Researcher: The target is Pal, a peptidoglycan-associated lipoprotein from Thermodesulfobacteriota, and the binder is an 89-residue minibinder.

Target sequence: MQSTPAPEPRSLTESEIREQQRKQVQREVGNMIFFAFNSYELTPESRNILSTKADSLKKYSLFNLVIEGHCDERGTSEYNLALGERRAKASQQFLNHLGVAGERLTVVSCGKERPQDTGHSEAAWSKNRRDEFKIQN

Starting design: GYFLRRLERMMERFYRAFLRLIEENPNLSLDEFMEFNNKIAAEFQEFIKEARSSGVSEEEIEFLEEKFLDLSDFKFEIFKEAKRRRAAQ

This is the structural model for those sequences.
């Protein structure tokens, strides 16, 4: 009876280690925060989530963050672009207050153009009023 | 109804305050406009909480929210026009 030996794990290259770290940091910072109708106020829950992201970003200082602001479908596209920018800026300012350098934080507004849920009710709209967080190396 | 009439009075007050803001601040920035609108939105959120606690249907809540958004869009157009006129001077 013969068996095939398991392949030996090889050393990770520096590129592979960085990619593993990027994936880990993305998991730590990727959960969304949500907003009430026509608001960019951070709720206590959102502040807690952002505090955890700040800890991770300070631990992994080589990674930058893109913050995308999003809106529900209601209102004009131009107005929602401005509201989305304020939502993303609210997160940026809070992370900066917690010690994440501003040059590591990029703000983008998507307005109402990228819905998480395309429905036409509060159930969908509450999922769309959000910030998304994406690691950029 | 009762909440619609209250909303109309609230929106008239917001609009007059907005016109005063524009008049008193000829170089009003987008950030300052959005900050004013955020304060107005906070008052509206408290109004909506009261309406919900009073049993107002979600359909009527959506109607009230639509009216608030119409005013927000209208104020935004006024803000942009004021800014364009300054740039043309």
């Amino acid at each position: 009876m013969q068996s095939t030996p398991a392949p030996e794990p090889r050393s990770l290259t520096e590129s592979e280690i960085r990619e593993q770290q990027r994936k880990q940091v993305q998991r730590e910072v990727g959960n969304m925060i949500f907003f009430a109708f026509n608001s960019y106020e951070l709720t206590p829950e959102s502040r807690n989530i952002l505090s955890t992201k700040a800890d991770s970003l300070k631990k992994y200082s080589l990674f930058n963050l893109v913050i995308e602001g999003h809106c529900d479908e209601r209102g004009t596209s131009e107005y929602n672009l401005a509201l989305g920018e304020r939502r993303a800026k609210a997160s940026q300012q809070f992370l900066n207050h917690l010690g994440v350098a501003g040059e590591r934080l990029t703000v983008v507004s998507c307005g109402k153009e990228r819905p998480q849920d395309t429905g036409h009710s509060e159930a969908a709209w509450s999922k769309n009023r959000r910030d998304e967080f994406k690691i950029q190396n | 109804g009762y909440f619609l009439r209250r909303l109309e009075r609230m929106m008239e007050r917001f609009y007059r305050a907005f016109l005063r803001l524009i008049e008193e601040n000829p170089n009003l920035s987008l950030d300052e406009f959005m900050e004013f609108n955020n304060k107005i939105a906070a008052e509206f959120q408290e109004f909506i909480k009261e309406a919900r606690s009073s049993g107002v249907s979600e359909e009527e809540i959506e109607f009230l929210e639509e009216k608030f958004l119409d005013l927000s869009d209208f104020k935004f157009e006024i803000f942009k026009e004021a800014k364009r006129r300054r740039a043309a001077q």

How does it sit?

Modeller: Its second and third helices face the target. Binder Met34 lies against target Ala82, Leu83 and Arg86, while binder Phe44, Glu65, Phe68 and Leu69 gather around Phe37, on a target loop. Binder Phe76 rests on target Glu78 and Tyr79. All structures and effects on binding here are computational predictions, not measurements.

Researcher: Substitutions always refer to the binder. Does asparagine 38 to glutamine, with glutamate 65 to arginine, damage the interface?

Modeller: No, predicted binding holds, and the start remains the working design. Binder Gln38 trades a hydrogen bond with target Glu41 for bonds to Ser39 and the Tyr40 backbone. Binder Arg65 still touches target Phe37, but forms its salt bridge with Glu122 instead of Arg74. These exchanges may balance out.

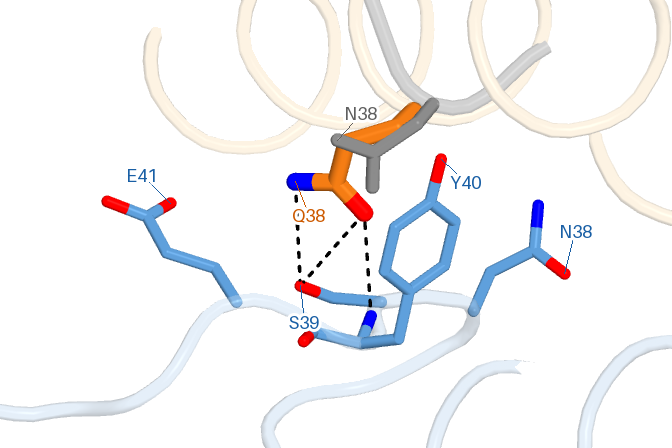
Asparagine 38 to glutamine, with the old side chain gray, the new one orange and target Asn38, Ser39, Tyr40 and Glu41 blue. Only one of the repeated predictions is pictured each time, with dashes for its possible hydrogen bonds; the description keeps to bonds found in a majority of the models.

Researcher: Is phenylalanine 68 to histidine, with phenylalanine 76 to leucine, predicted to strengthen or weaken binding?

Modeller: Neither, so the working design stays. Binder His68 keeps contact with target Phe37 and adds a hydrogen bond to target Asn38, though bonds to Tyr40, Glu41 and Tyr79 disappear elsewhere. Binder Leu76 still covers target Glu78 and Tyr79, suggesting that a hydrophobic side chain can serve there without a ring.

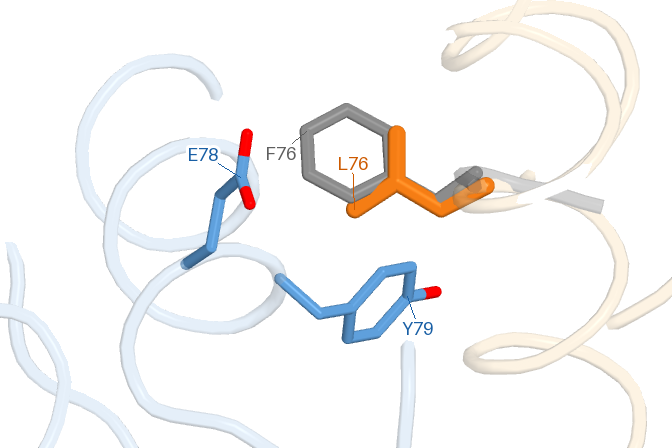
Phenylalanine 76 to leucine, beside target Glu78 and Tyr79.

Researcher: After aspartate 31 to asparagine and leucine 69 to proline, does the binder hold on more or less avidly?

Modeller: Less avidly, the prediction says, and the pair is dropped. Binder Asn31 loses the salt bridge to target Arg86. Binder Pro69 still meets target Phe37 and Arg74, but the pose shifts, pulling binder Phe44 and Gln45 off Phe37. Proline lacks the backbone hydrogen that a helix relies on, which could explain the movement.

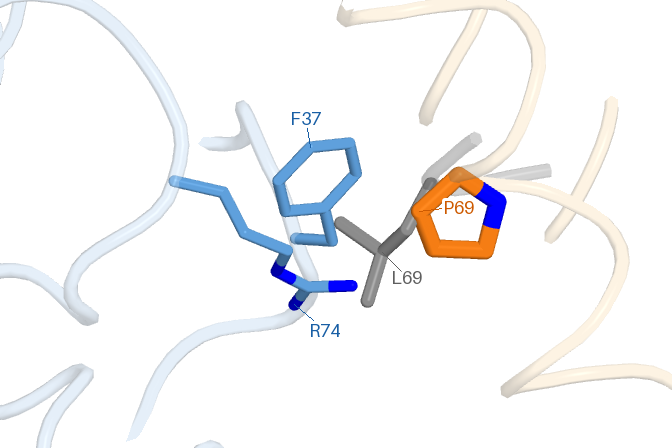
Leucine 69 to proline near target Phe37 and Arg74, with the old binder laid onto the new pose.

Researcher: Does glutamate 65 to tryptophan, with aspartate 73 to lysine, give the target a stronger partner?

Modeller: No, a far weaker one is predicted, and neither is kept. Binder Glu65 pairs with target Arg74, and binder Asp73 hydrogen-bonds to target Thr76. The variant cannot be placed reliably, so its contacts are unknown. A bulky ring or a reversed charge could be responsible.

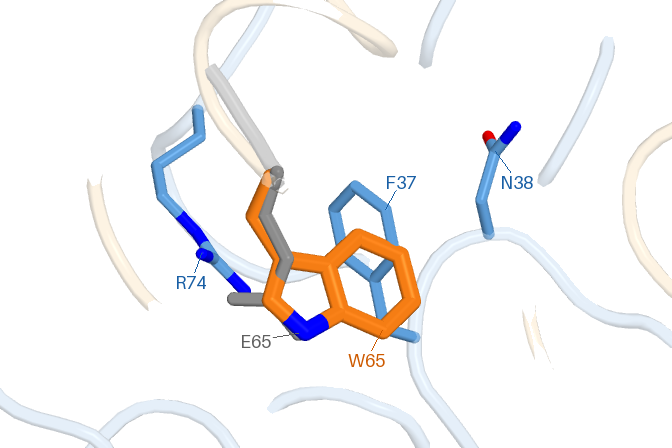
Glutamate 65 to tryptophan near target Phe37, Asn38 and Arg74, with the variant laid onto the earlier pose.

Researcher: Would alanine 41 to threonine harm the interface?

Modeller: No, it likely benefits binding greatly, and this becomes the working design. Binder Ala41 only grazes target Asn38, whereas threonine hydrogen-bonds to it and nestles against both it and Ser39. A hydroxyl and a methyl group seem to suit this polar loop, supplying a bond and filling space.

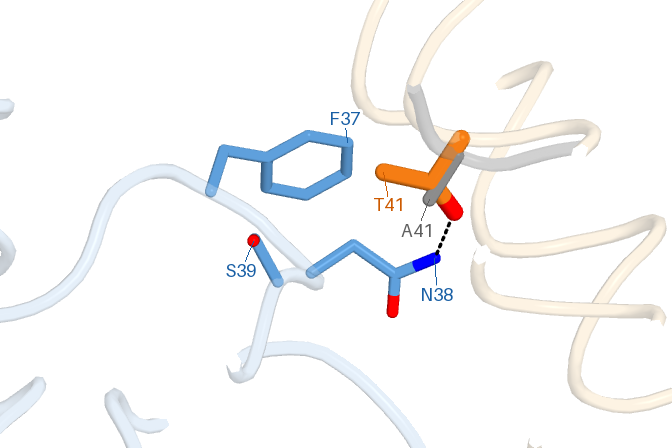
Alanine 41 to threonine, beside target Phe37, Asn38 and Ser39.

Researcher: Should glutamate 65 to threonine, with leucine 69 to methionine, strengthen or weaken binding?

Modeller: It is predicted to weaken it sharply, so both are discarded. Binder Thr65 touches target Phe37 but loses the link to Arg74, and binder Met69 gives up leucine's contact with target Gly75. Binder Gln45 also loses its bond to the Phe37 backbone. Either substitution might loosen the fit.

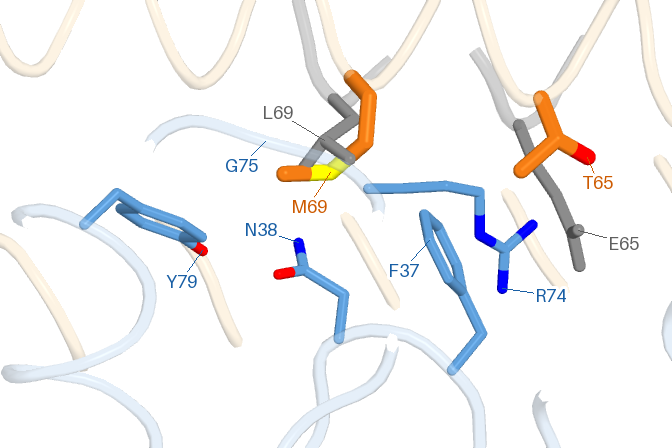
Leucine 69 to methionine and glutamate 65 to threonine, near target Phe37, Arg74, Gly75 and Tyr79.

Researcher: With aspartate 31 to serine, is binding more or less avid?

Modeller: Apparently neither; predicted binding is about the same, and aspartate stays. Binder Ser31 hardly reaches target Arg86, so that salt bridge looks dispensable. This points toward proline as the likelier problem in the earlier pair.

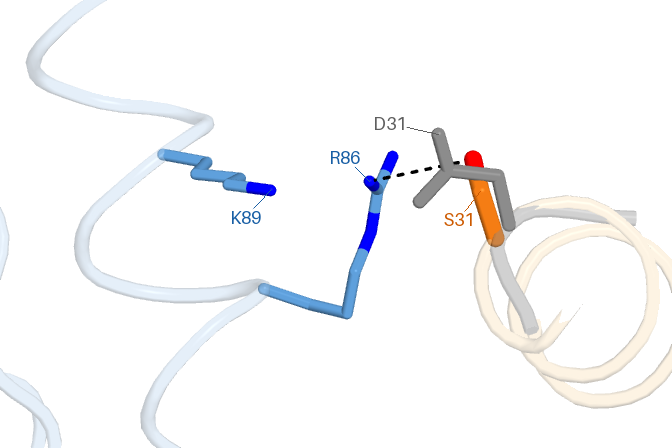
Aspartate 31 to serine, near target Arg86 and Lys89.

Researcher: Does phenylalanine 68 to glutamine, with serine 72 to methionine, make a stronger partner?

Modeller: No, a much weaker one in the prediction, and it is set aside. Binder Gln68 all but leaves target Phe37, which phenylalanine and histidine both cover, so a ring may matter. Binder Met72 touches target Tyr79 as serine does, but binder Asn37 and Leu69 lose their hold on that tyrosine, perhaps through crowding.

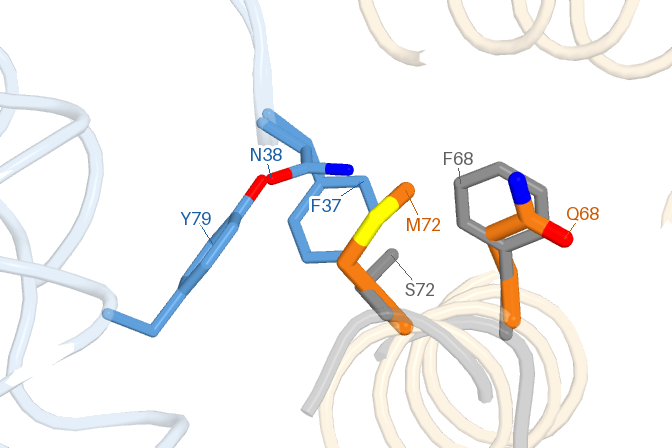
Serine 72 to methionine and phenylalanine 68 to glutamine, near target Phe37, Asn38 and Tyr79.

Researcher: Does threonine 41 to serine hurt the interface?

Modeller: Yes, binding likely suffers, so threonine stays. Binder Ser41 hydrogen-bonds to the backbone of target Asn38, but lacks threonine's snug contact with that residue and Ser39. The methyl group appears to contribute alongside the hydroxyl.

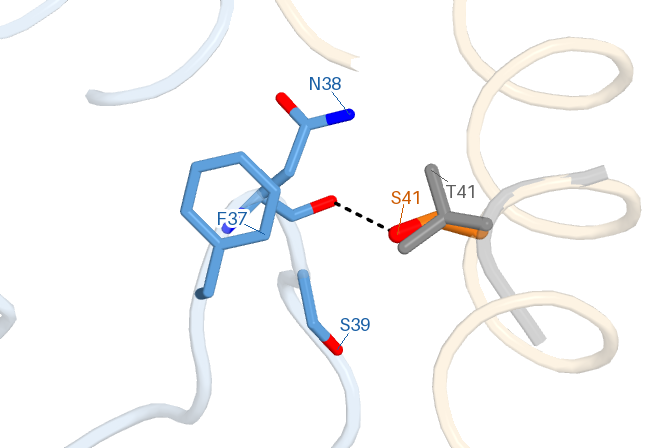
Threonine 41 to serine, beside target Phe37, Asn38 and Ser39.

Researcher: Which way does methionine 34 to valine move binding?

Modeller: It is predicted to weaken it greatly, and is not kept. Binder Met34 stretches across target Ala82, Leu83 and Arg86, while the valine variant has no dependable placement. A short, branched side chain probably cannot span that patch, and valine is also less suited to a helix.

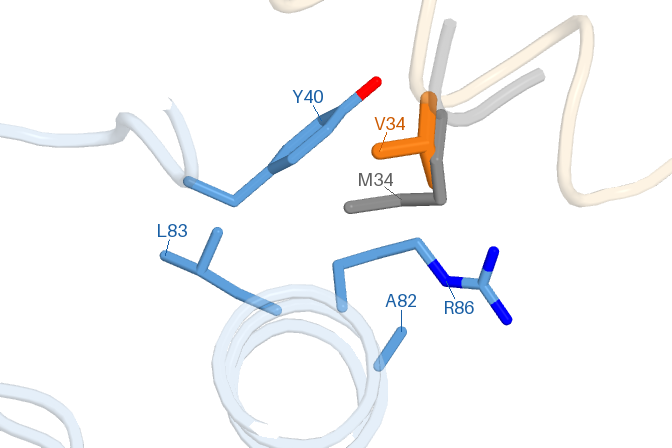
Methionine 34 to valine, near target Tyr40, Ala82, Leu83 and Arg86.

Researcher: After phenylalanine 44 to tyrosine and aspartate 73 to glycine, is the grip tighter or looser?

Modeller: Much looser, by the prediction, so the working design stands. Binder Tyr44 keeps the contact with target Phe37, but binder Gly73 loses aspartate's hydrogen bond and packing at target Thr76. Glycine also tends to destabilize helices. That makes it the more obvious suspect, though tyrosine is not cleared.

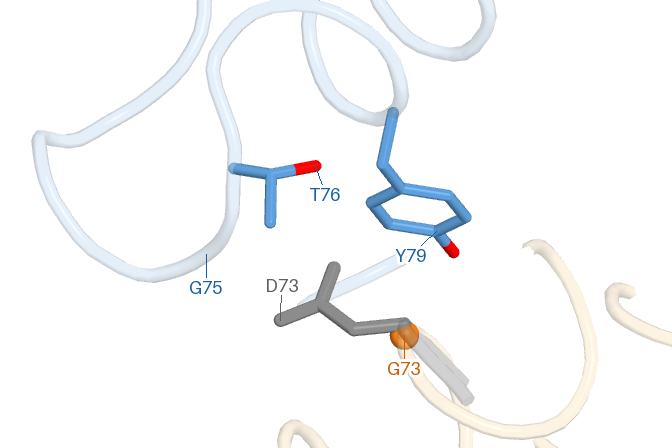
Aspartate 73 to glycine, near target Gly75, Thr76 and Tyr79.

Researcher: Does glutamate 35 to serine, with glutamate 65 to glutamine, offer the target a stronger partner?

Modeller: No, an equivalent one is predicted, and neither is adopted. Binder position 35 goes from brushing target Tyr40 to making a backbone hydrogen bond with it. Binder Gln65 stays against target Phe37 and replaces the Arg74 salt bridge with a hydrogen bond. As arginine is tolerated too, a long polar side chain may matter more than charge.

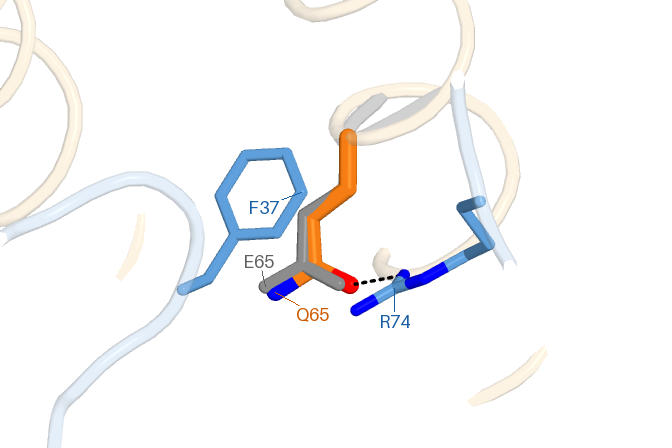
Glutamate 65 to glutamine, beside target Phe37 and Arg74.

Researcher: Would methionine 34 to glutamine, with phenylalanine 76 to methionine, damage the interface?

Modeller: Yes, binding likely suffers badly, and both are dropped. Binder Gln34 touches target Arg86 and makes a backbone hydrogen bond to Tyr40, but leaves Ala82 and Leu83. Binder Met76 keeps target Tyr79 while losing Glu78 and Ala82. Both cover less of the target's helix, a plausible shared cause.

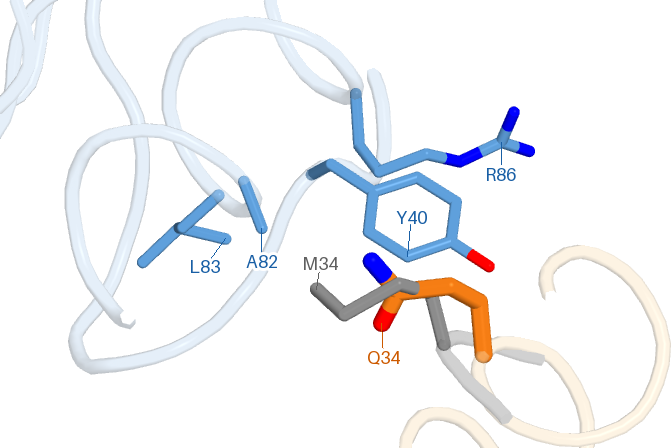
Methionine 34 to glutamine, near target Tyr40, Ala82, Leu83 and Arg86.

Researcher: Is asparagine 38 to phenylalanine, with phenylalanine 44 to valine, expected to strengthen or weaken binding?

Modeller: To weaken it severely, so nothing carries forward. Binder Phe38 lies against target Tyr40 and Glu41 but cannot make asparagine's hydrogen bond to Glu41. Binder Val44 seems too short to stay on target Phe37. Either loss could account for the result.

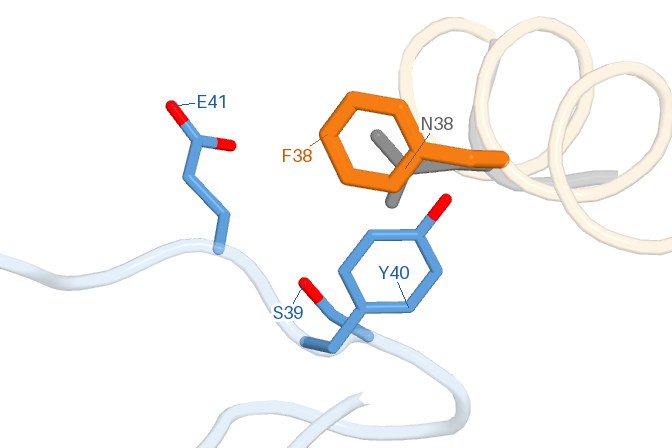
Asparagine 38 to phenylalanine, beside target Ser39, Tyr40 and Glu41.

Researcher: After asparagine 38 to glutamine and lysine 80 to methionine, is binding more or less avid?

Modeller: More avid, the prediction suggests, and both enter the working design. Binder Gln38 again exchanges the bond to target Glu41 for bonds to Ser39 and the Tyr40 backbone. Binder Met80 gives up lysine's salt bridge and scarcely meets target Glu78. Glutamine's reach may help, but its earlier pairing, without Thr41, brings no predicted gain, so the credit is uncertain.

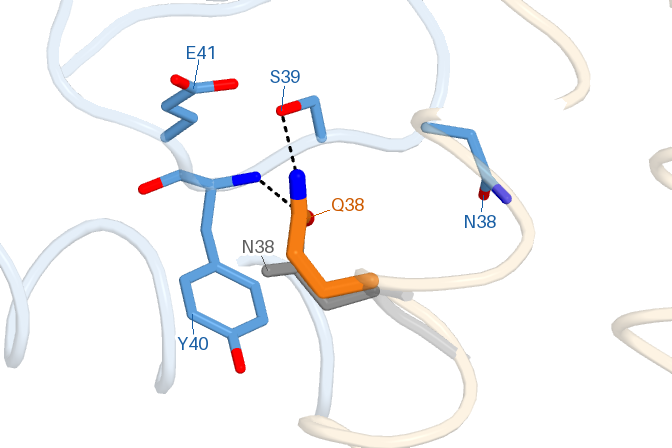
Asparagine 38 to glutamine, beside target Asn38, Ser39, Tyr40 and Glu41.

Researcher: Does glutamate 58 to glutamine make a stronger partner?

Modeller: No, the two are modelled as equivalent, and glutamate stays. Either binder side chain only skims target Glu122, so there is probably little repulsion to relieve.

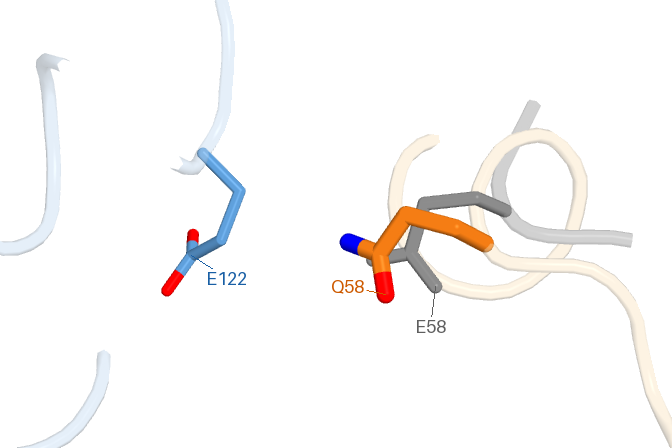
Glutamate 58 to glutamine, near target Glu122.

Researcher: Does glutamine 45 to asparagine, with lysine 75 to methionine, harm the interface?

Modeller: No, it likely benefits binding, and both join the working design. Binder Asn45 keeps glutamine's hydrogen bond to the backbone of target Phe37, and binder position 75 makes no lasting contact with the target before or after. The contacts do not explain the gain.

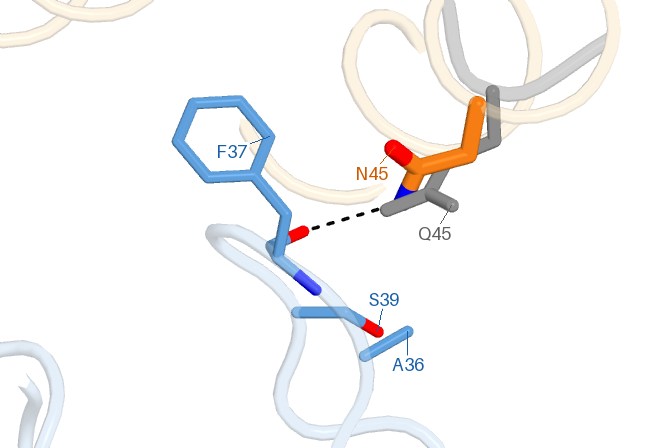
Glutamine 45 to asparagine, beside target Ala36, Phe37 and Ser39.

Researcher: Should glutamate 66 to methionine, with phenylalanine 76 to aspartate, strengthen or weaken binding?

Modeller: It is predicted to weaken it greatly, with no trustworthy pose, and is discarded. Binder Glu66 has no regular partner on the target, whereas binder Phe76 covers target Glu78, Tyr79 and Ala82. Aspartate would remove that cover and put a negative charge near Glu78, making it the likelier cause.

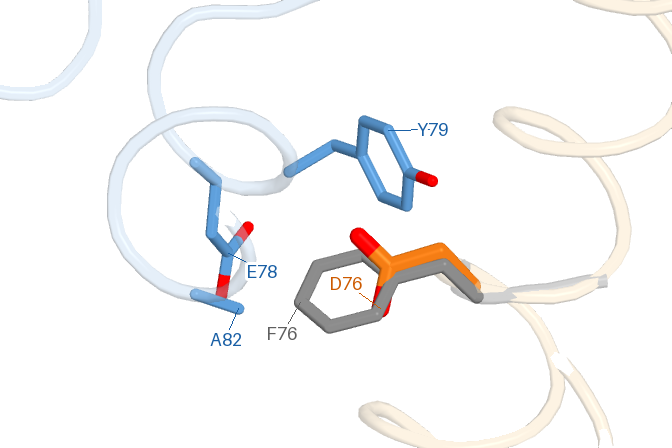
Phenylalanine 76 to aspartate near target Glu78, Tyr79 and Ala82, with the variant laid onto the earlier pose.

Researcher: Which design comes out best overall?

Modeller: The one carrying asparagine 38 to glutamine, alanine 41 to threonine, glutamine 45 to asparagine, lysine 75 to methionine and lysine 80 to methionine. It is predicted to bind far better than the start, with a confidently modelled interface.

Final design: GYFLRRLERMMERFYRAFLRLIEENPNLSLDEFMEFNQKITAEFNEFIKEARSSGVSEEEIEFLEEKFLDLSDFMFEIFMEAKRRRAAQ

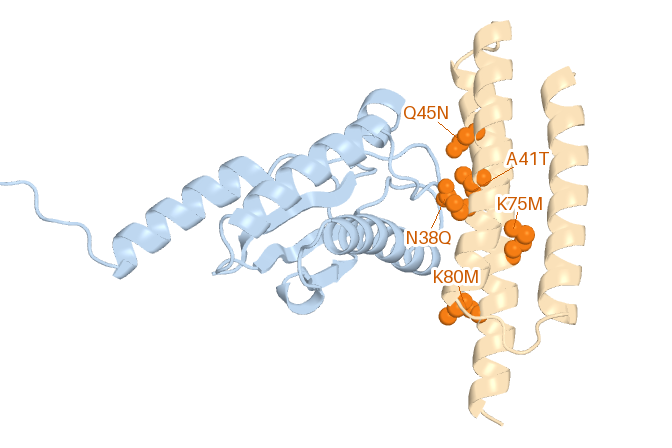
The whole final complex, with the target pale blue, the binder pale orange and the side chains that differ from the start as orange spheres.

Researcher: What does this target want from a binder?

Modeller: The predictions favor threonine at binder position 41, bonding to and fitting against the target's Asn38 loop, and a long hydrophobic side chain at binder position 34, spanning target Ala82, Leu83 and Arg86. Evidence from paired substitutions is less certain. It favors rings at binder positions 44 and 68 and leucine at 69 around target Phe37, with phenylalanine or leucine at binder position 76 over target Tyr79. It also supports amides at binder positions 38 and 45, a long polar side chain at 65, a small one at 72, and aspartate at 73 facing target Thr76.

The salt bridges from binder positions 31, 65 and 80 look expendable. The predictions argue against shortening the side chains at binder positions 34, 41 and 44, placing an acid at 76, or putting proline or glycine into the binder's third helix where it meets the target.